Engineer: The target is the chemotaxis protein CheY from Sporomusaceae: MAAKILICDDSMLVRKKLRDILEQWDCEVFEAKNGLEGVDFYQVHKPETVLMDIVMPELDGLESLKRIKEYDPNARVIMLSSSGTSAKLIEALKCGAADFIQKPYTKEQIAKAIGR

The starting minibinder is: SEAARNRRVRVSATVRNRRGRLFRITTIVLPRQVENGDRLMVIFLQALEEANEADPSLGIRFRELLQDEDFYRQFSAAARRIAAKIRALQ

A model of the two together, with the target as the first chain:
Amino acid sequence: MAAKILICDDSMLVRKKLRDILEQWDCEVFEAKNGLEGVDFYQVHKPETVLMDIVMPELDGLESLKRIKEYDPNARVIMLSSSGTSAKLIEALKCGAADFIQKPYTKEQIAKAIGR
Amino acid sequence: SEAARNRRVRVSATVRNRRGRLFRITTIVLPRQVENGDRLMVIFLQALEEANEADPSLGIRFRELLQDEDFYRQFSAAARRIAAKIRALQ
């Protein structure tokens, strides 16, 4: 069975890069362009893993994480972080994020995050 | 001085694994990477993840560590000392 992965990032280029990487491993990939879409698509698709950017319009990644964990305490959410988002990253980890990856990331880091 | 600003800084913390054994984890950072304590903590968490990968028997999980009050106290104090030391060199 193909693993269901949800990507939440407001950059189309980032989402395309991540999709291209993930599809090499027979993953079914869903994309959200903001935090509200991320929460909605989690509930609809029930992905095994979420790759969640912290900075997004409408609802940021920290707030998206909180809503997802309220809906599904077992959700596996991996934060994508930059040097400018350390405070929100630390809060996300305290709120139950499963792991984090610092940008720029490599294919190896993504593979590990999704169990490959 | 310029040389002082580029000097590497050692950051160490003592962490407890799942079996209760204590380990000292050390990483090296540049002064510009420790502009605030939150960034320093993220850098240390990354070093911890690398240590776990190198030796899976360590069994240290950052989620459990982040709920450890002794870790926070020890780390926060160390981070403030390093930040103050870096400011004094400028």

Analyst: All the structures and outcomes we discuss are computed predictions rather than measurements, and real binding may differ.

Engineer: The first trial is R39Y. In the binder's second helix, Arg39 rests against the target's Ser83. Would tyrosine make the binder better?

Analyst: Probably not; it looks worse in the prediction. The variant has no reliable placement on the target, so contacts can't explain the loss. A bulky ring may fit poorly beside this small polar residue.

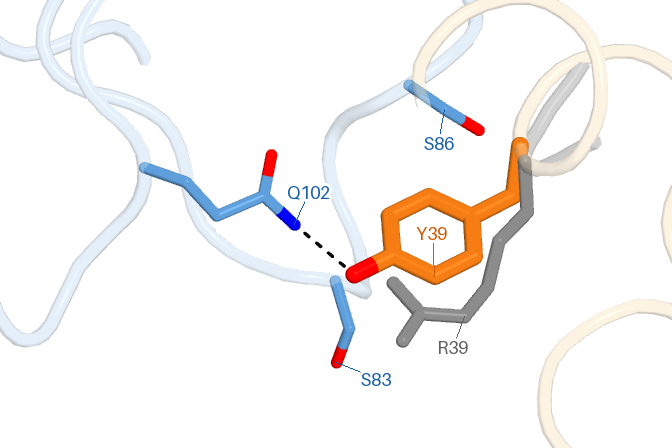
R39Y near target Ser83, Ser86 and Gln102, with the old side chain gray, the new one orange and the target's residues blue. In every panel, a dashed line is a polar contact in that particular model; the description keeps to bonds found in a majority of the models.

Engineer: Phe62, in the binder's third helix, touches target Leu93. Is F62N favourable or unfavourable for binding?

Analyst: It is predicted to be strongly unfavourable, and how the variant sits is uncertain. A small polar amide probably can't replace the hydrophobic contact between the ring and the leucine.

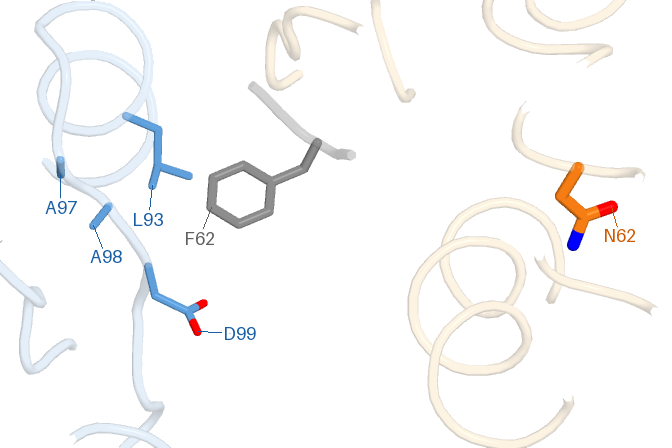
F62N laid onto the earlier design's pose, with target Leu93, Ala97, Ala98 and Asp99.

Engineer: Tyr72, in the binder's fourth helix, lies against target Lys94. Could Y72Q cost the binder some of its grip?

Analyst: Yes, the modelled grip loosens, and no clear arrangement emerges. A ring offers a broad surface for lysine's carbon chain, which neutral glutamine may give up with nothing in return.

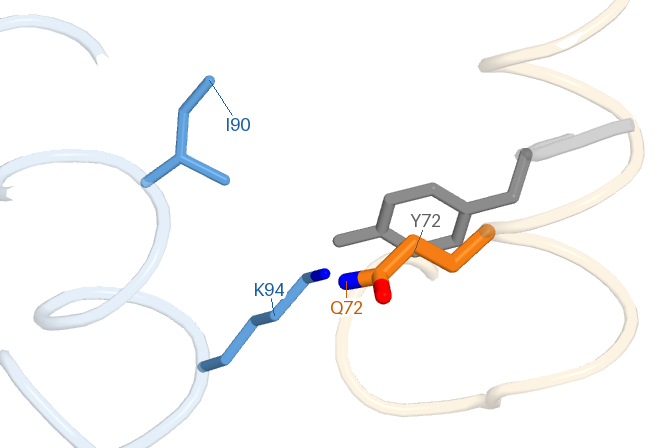
Y72Q overlaid on the earlier pose, beside target Ile90 and Lys94.

Engineer: Asp38, in the binder's second helix, contacts target Ser86, Ala87 and Ile90. Does D38I represent an improvement?

Analyst: No, a predicted regression, with the new contacts unresolved. Although target Ile90 is hydrophobic, this position may be partly exposed to water, which would suit aspartate better.

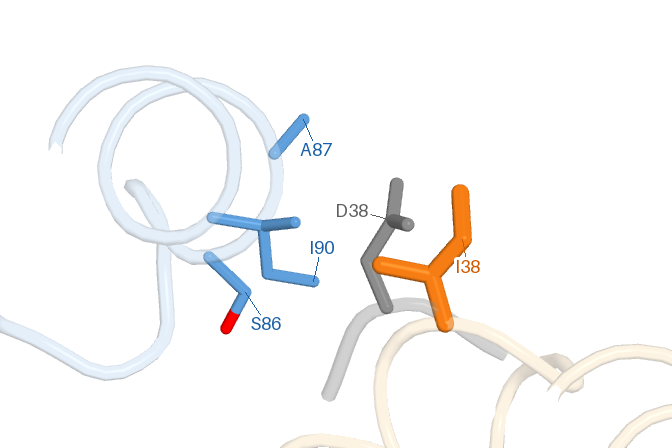
D38I superimposed on the earlier pose, with target Ser86, Ala87 and Ile90.

Engineer: Leu66, in the binder's third helix, meets target Leu93. Tell me whether L66K affects binding.

Analyst: It seems to: predicted binding weakens sharply, leaving no dependable placement. The likely cost is putting a charge where two leucines shield each other from water.

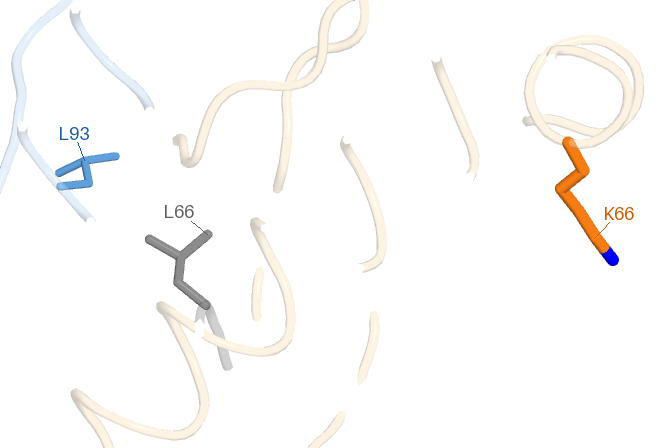
L66K laid onto the earlier pose, next to target Leu93.

Engineer: Back to binder Asp38, beside target Ser86, Ala87 and Ile90. Would D38F make the binder better?

Analyst: Probably not; it looks worse, and its modelled position is unreliable. Both a branched and an aromatic hydrophobe fall short here, which suggests a preference for something small or polar.

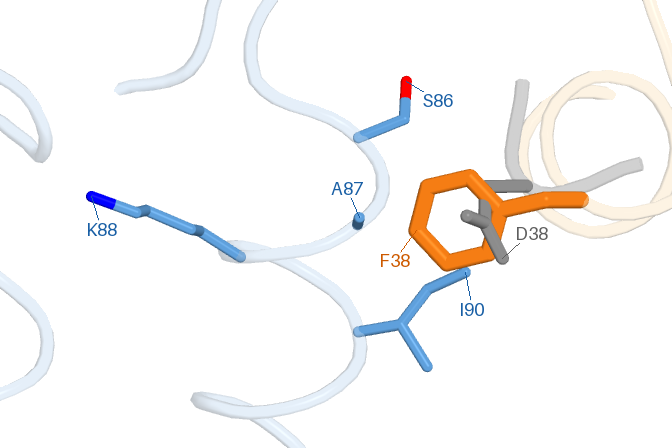
D38F overlaid on the earlier pose, with target Ser86, Ala87, Lys88 and Ile90.

Engineer: Met41, in the binder's second helix, leans on target Ile90. Is M41A favourable or unfavourable?

Analyst: Unfavourable, by the prediction. The new contacts are uncertain, but alanine's single methyl group is probably too short to reach the isoleucine.

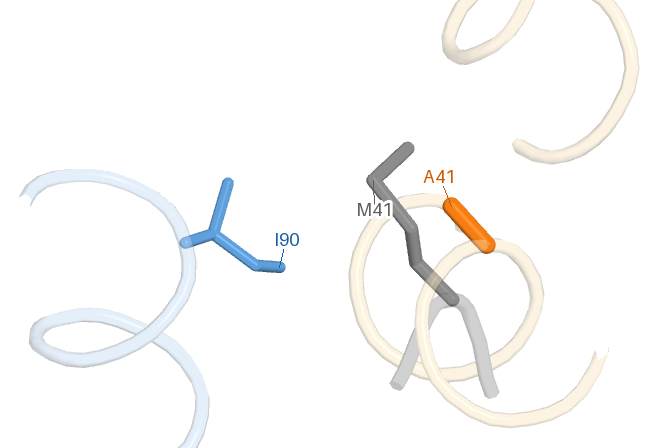
M41A superimposed on the earlier pose, beside target Ile90.

Engineer: Next along that helix, Val42 sits among target Ser86, Leu89, Ile90 and Gln102. Could V42H cost some grip?

Analyst: Yes, the expected grip loosens greatly, and the variant finds no convincing fit. Histidine is probably too large and polar for this spot. The starting design remains the template, the design each substitution is made on and compared with.

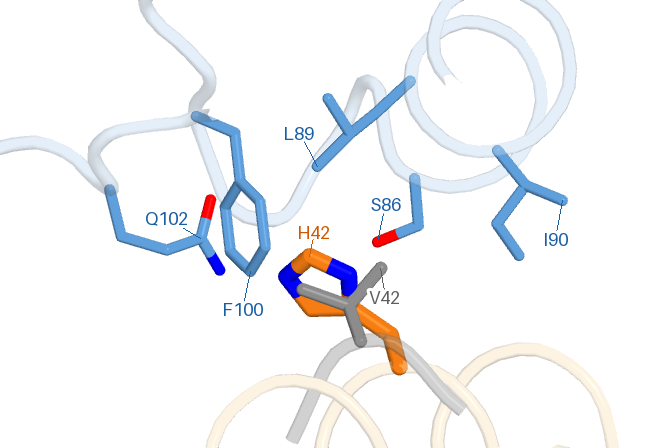
V42H laid onto the earlier pose, among target Ser86, Leu89, Ile90, Phe100 and Gln102.

Engineer: Binder Arg39 still rests on target Ser83. Does R39D represent an improvement in binding?

Analyst: Yes, a large predicted improvement. Asp39 forms a hydrogen bond to target Ser86, while binder Val42 loses its contact with target Gln102. A short carboxylate is a good acceptor for a serine hydroxyl, and may fit where the longer arginine and tyrosine don't. R39D joins the template.

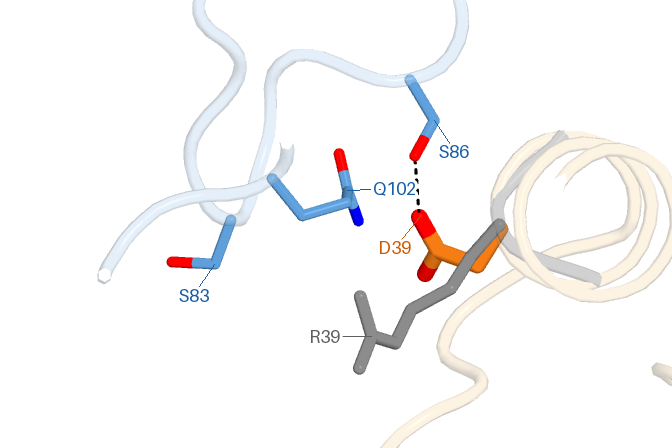
R39D with target Ser83, Ser86 and Gln102.

Engineer: On that new template, binder Phe62 touches target Leu93. Tell me whether F62I affects binding.

Analyst: It seems to: computed binding improves. Ile62 keeps the contact with target Leu93 and adds Phe100, and binder Gln67 gains a hydrogen bond to the backbone of target Lys94. Unlike asparagine, isoleucine keeps the position hydrophobic, and its shape may nestle better than a flat ring. F62I is carried forward.

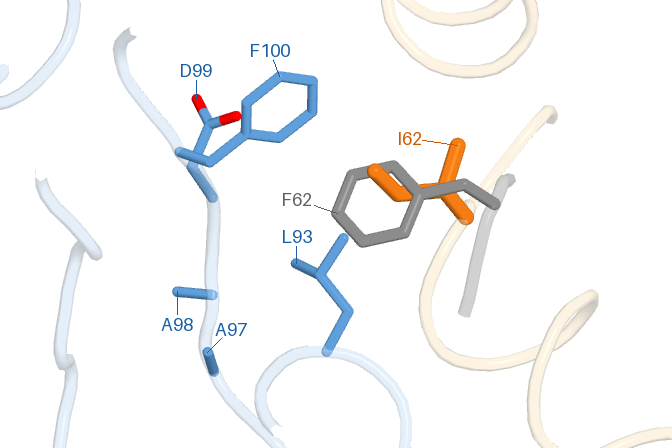
F62I with target Leu93, Ala97, Ala98 and Phe100.

Engineer: Binder Val42 now contacts target Ser86, Leu89, Ile90 and Phe100. Would V42L make the binder better?

Analyst: Probably not; it looks far worse in the prediction. Leu42 touches the same residues, but binder Leu45 loses its contact with target Phe100. The extra carbon may prop the second helix away from the target, so even a conservative substitution can be costly in a snug site.

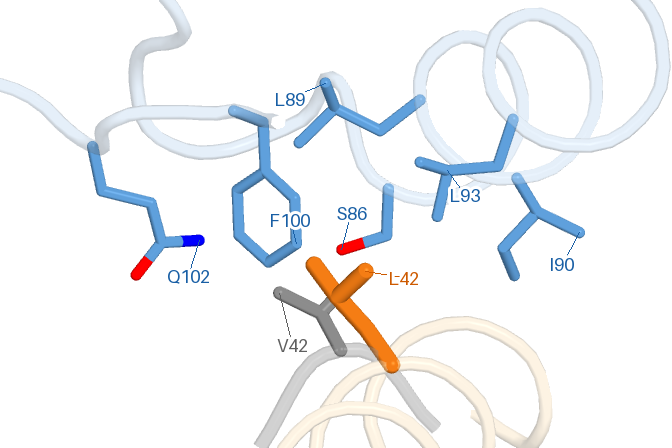
V42L among target Ser86, Leu89, Ile90 and Phe100.

Engineer: Gln46, in the binder's second helix, only grazes target Phe100. Is Q46V favourable or unfavourable?

Analyst: Strongly unfavourable, as modelled, with no trustworthy placement. So faint an original contact doesn't explain so large a loss. Valine branches close to the backbone and suits helices less well than glutamine, which may contribute.

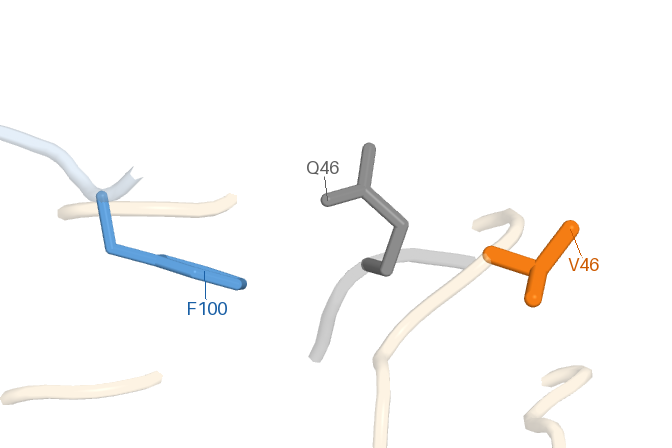
Q46V overlaid on the earlier pose, near target Phe100.

Engineer: Binder Met41 still leans on target Ile90. Could M41V cost some grip?

Analyst: No, the predicted grip stays about as before. Val41 also reaches Ile90. Taken with the alanine result, this suggests the position needs enough hydrophobic bulk to make contact, with some freedom of shape. The template keeps Met41.

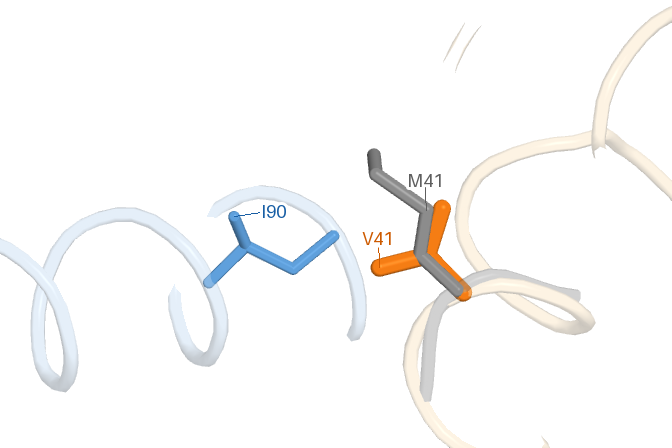
M41V beside target Ile90.

Engineer: Consider binder Val42 again, against target Ser86, Leu89, Ile90 and Phe100. Does V42Q represent an improvement?

Analyst: No, a large computed regression, and the variant's contacts can't be trusted. Histidine, leucine and glutamine differ in chemistry, but all are bigger than valine, so size is the likeliest shared problem. Burying an amide may add to the cost.

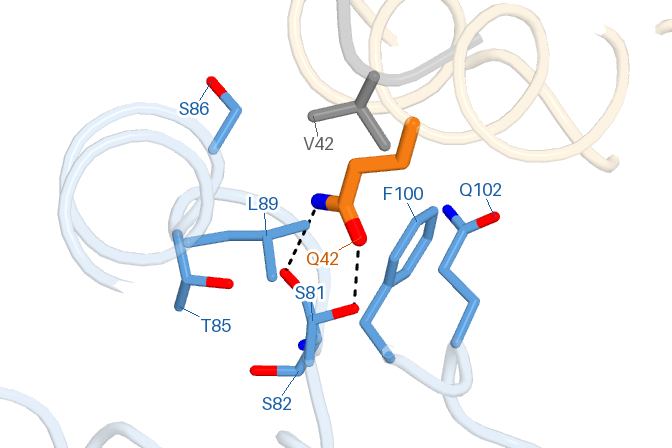
V42Q with target Ser86, Leu89, Phe100 and Gln102.

Engineer: Arg63, in the binder's third helix, lies against Gly96 in a target loop. Tell me whether R63Y affects binding.

Analyst: It seems to: expected binding weakens greatly, and the complex has no well-defined arrangement. Arginine can bend along a loop, whereas a rigid ring may crowd it.

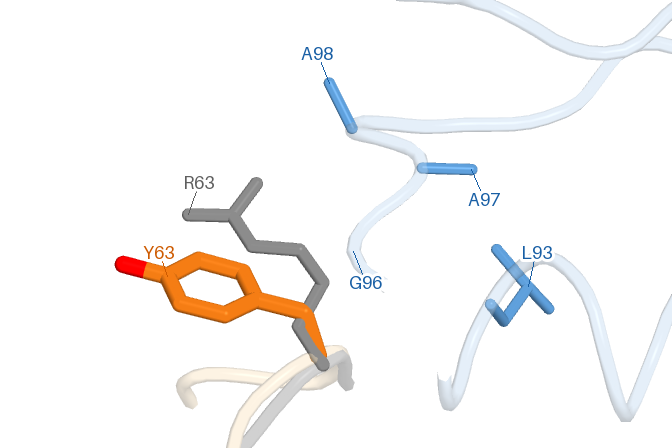
R63Y laid onto the earlier pose, with target Leu93, Gly96, Ala97 and Ala98.

Engineer: Binder Gln46 still just brushes target Phe100. Would Q46Y make the binder better?

Analyst: Probably not; the prediction looks worse. Yet Tyr46 lies against target Phe100 and Gln102 and forms a hydrogen bond to the backbone of Gln102, so the contacts don't explain the outcome. With valine also faring badly, a flexible polar residue may suit this position. Gln46 stays.

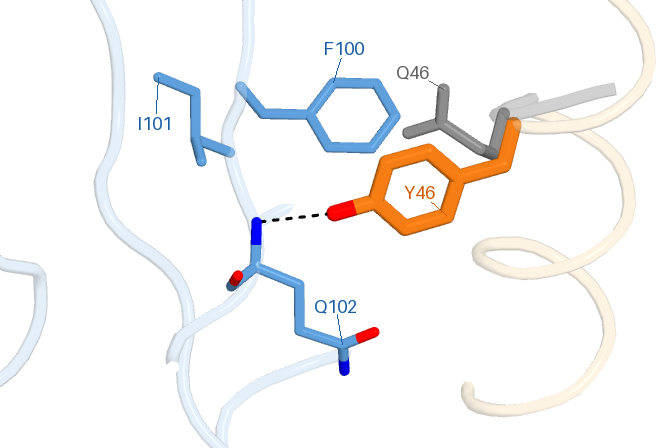
Q46Y with target Phe100, Ile101 and Gln102.

Engineer: Return to binder Arg63, against target Gly96. Is R63S favourable or unfavourable for binding?

Analyst: Favourable, according to the prediction. Ser63 makes only glancing contact with target Leu93, Ala97 and Ala98. The benefit may come from removing bulk beside the loop, which would also fit tyrosine's poor showing. R63S enters the template.

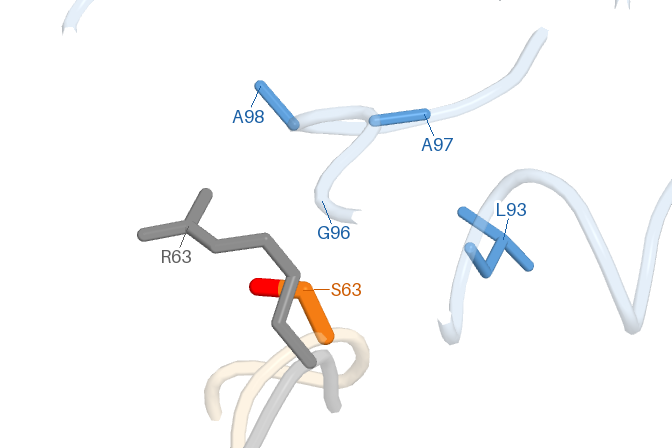
R63S with target Leu93, Gly96, Ala97 and Ala98.

Engineer: Glu49, in the binder's second helix, sits close to target Asp99, which is also negative. Could E49K cost the binder some of its grip?

Analyst: No, the modelled grip tightens. Lys49 forms a salt bridge with Asp99, rests against target Phe100 and makes a hydrogen bond to that residue's backbone. Elsewhere, binder Ser63 settles against target Ala98, and binder Leu66 gains contacts with target Ile90 and Lys94. Turning repulsion into attraction probably lets the surfaces sit closer. E49K is kept.

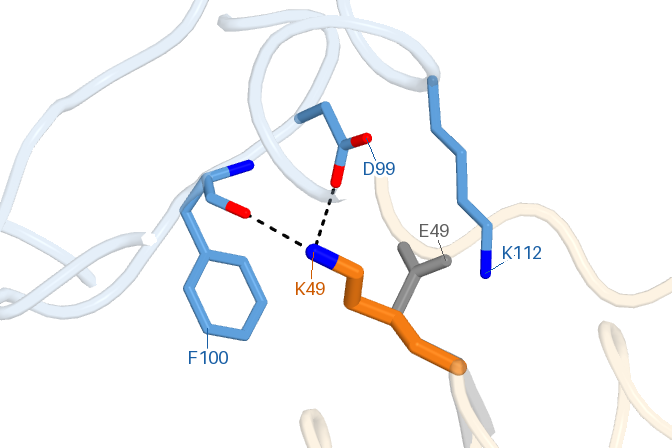
E49K with target Asp99, Phe100 and Lys112.

Engineer: Binder Tyr72 still lies against target Lys94. Does Y72E represent an improvement?

Analyst: No; predicted binding is neither better nor worse. Glu72 keeps the contact with Lys94 and adds a salt bridge to it, while binder Gln67 gains a hydrogen bond to the backbone of target Leu93. The charge pair may make up for the lost ring as neutral glutamine could not, though those trials use different templates. Tyr72 stays.

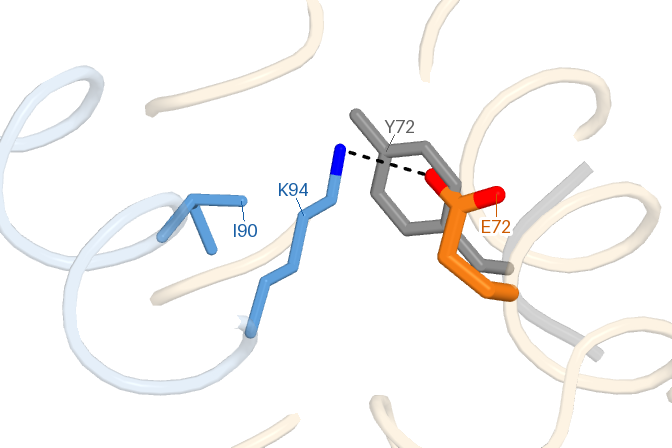
Y72E beside target Ile90 and Lys94.

Engineer: Which design is best overall?

Analyst: The one carrying R39D+E49K+F62I+R63S. It is predicted to bind far better than the start, and its interface is modelled with confidence. Its sequence is: SEAARNRRVRVSATVRNRRGRLFRITTIVLPRQVENGDDLMVIFLQALKEANEADPSLGIRISELLQDEDFYRQFSAAARRIAAKIRALQ

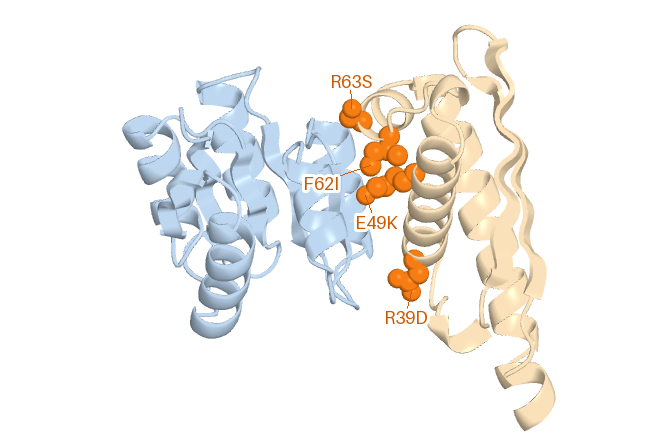
The whole final complex, with the target pale blue, the binder pale orange and the side chains that differ from the start as orange spheres.

Engineer: What does this target want from a binder?

Analyst: The predictions favour closely fitted hydrophobic side chains over Leu89, Ile90 and Leu93 on the target's helix and Phe100 on its strand. On the binder, that means valine at 42, methionine or valine at 41, leucine at 45 and 66, and isoleucine in preference to phenylalanine at 62.

Around that patch, they favour matched polar partners: binder Asp39 with target Ser86, and binder Lys49 with target Asp99. Binder Glu53 also pairs with target Lys112, though no trial tests its contribution. A small serine at binder position 63 suits the target's loop, and either tyrosine or glutamate at 72 suits target Lys94.

They argue against larger residues at binder position 42, trimming 41 to alanine, polar or charged residues at 62 and 66, hydrophobic replacements for Asp38, tyrosine at 39 or 63, a negative charge at 49, and glutamine at 72. At 46 they prefer glutamine to both valine and tyrosine, even though tyrosine touches more of the target.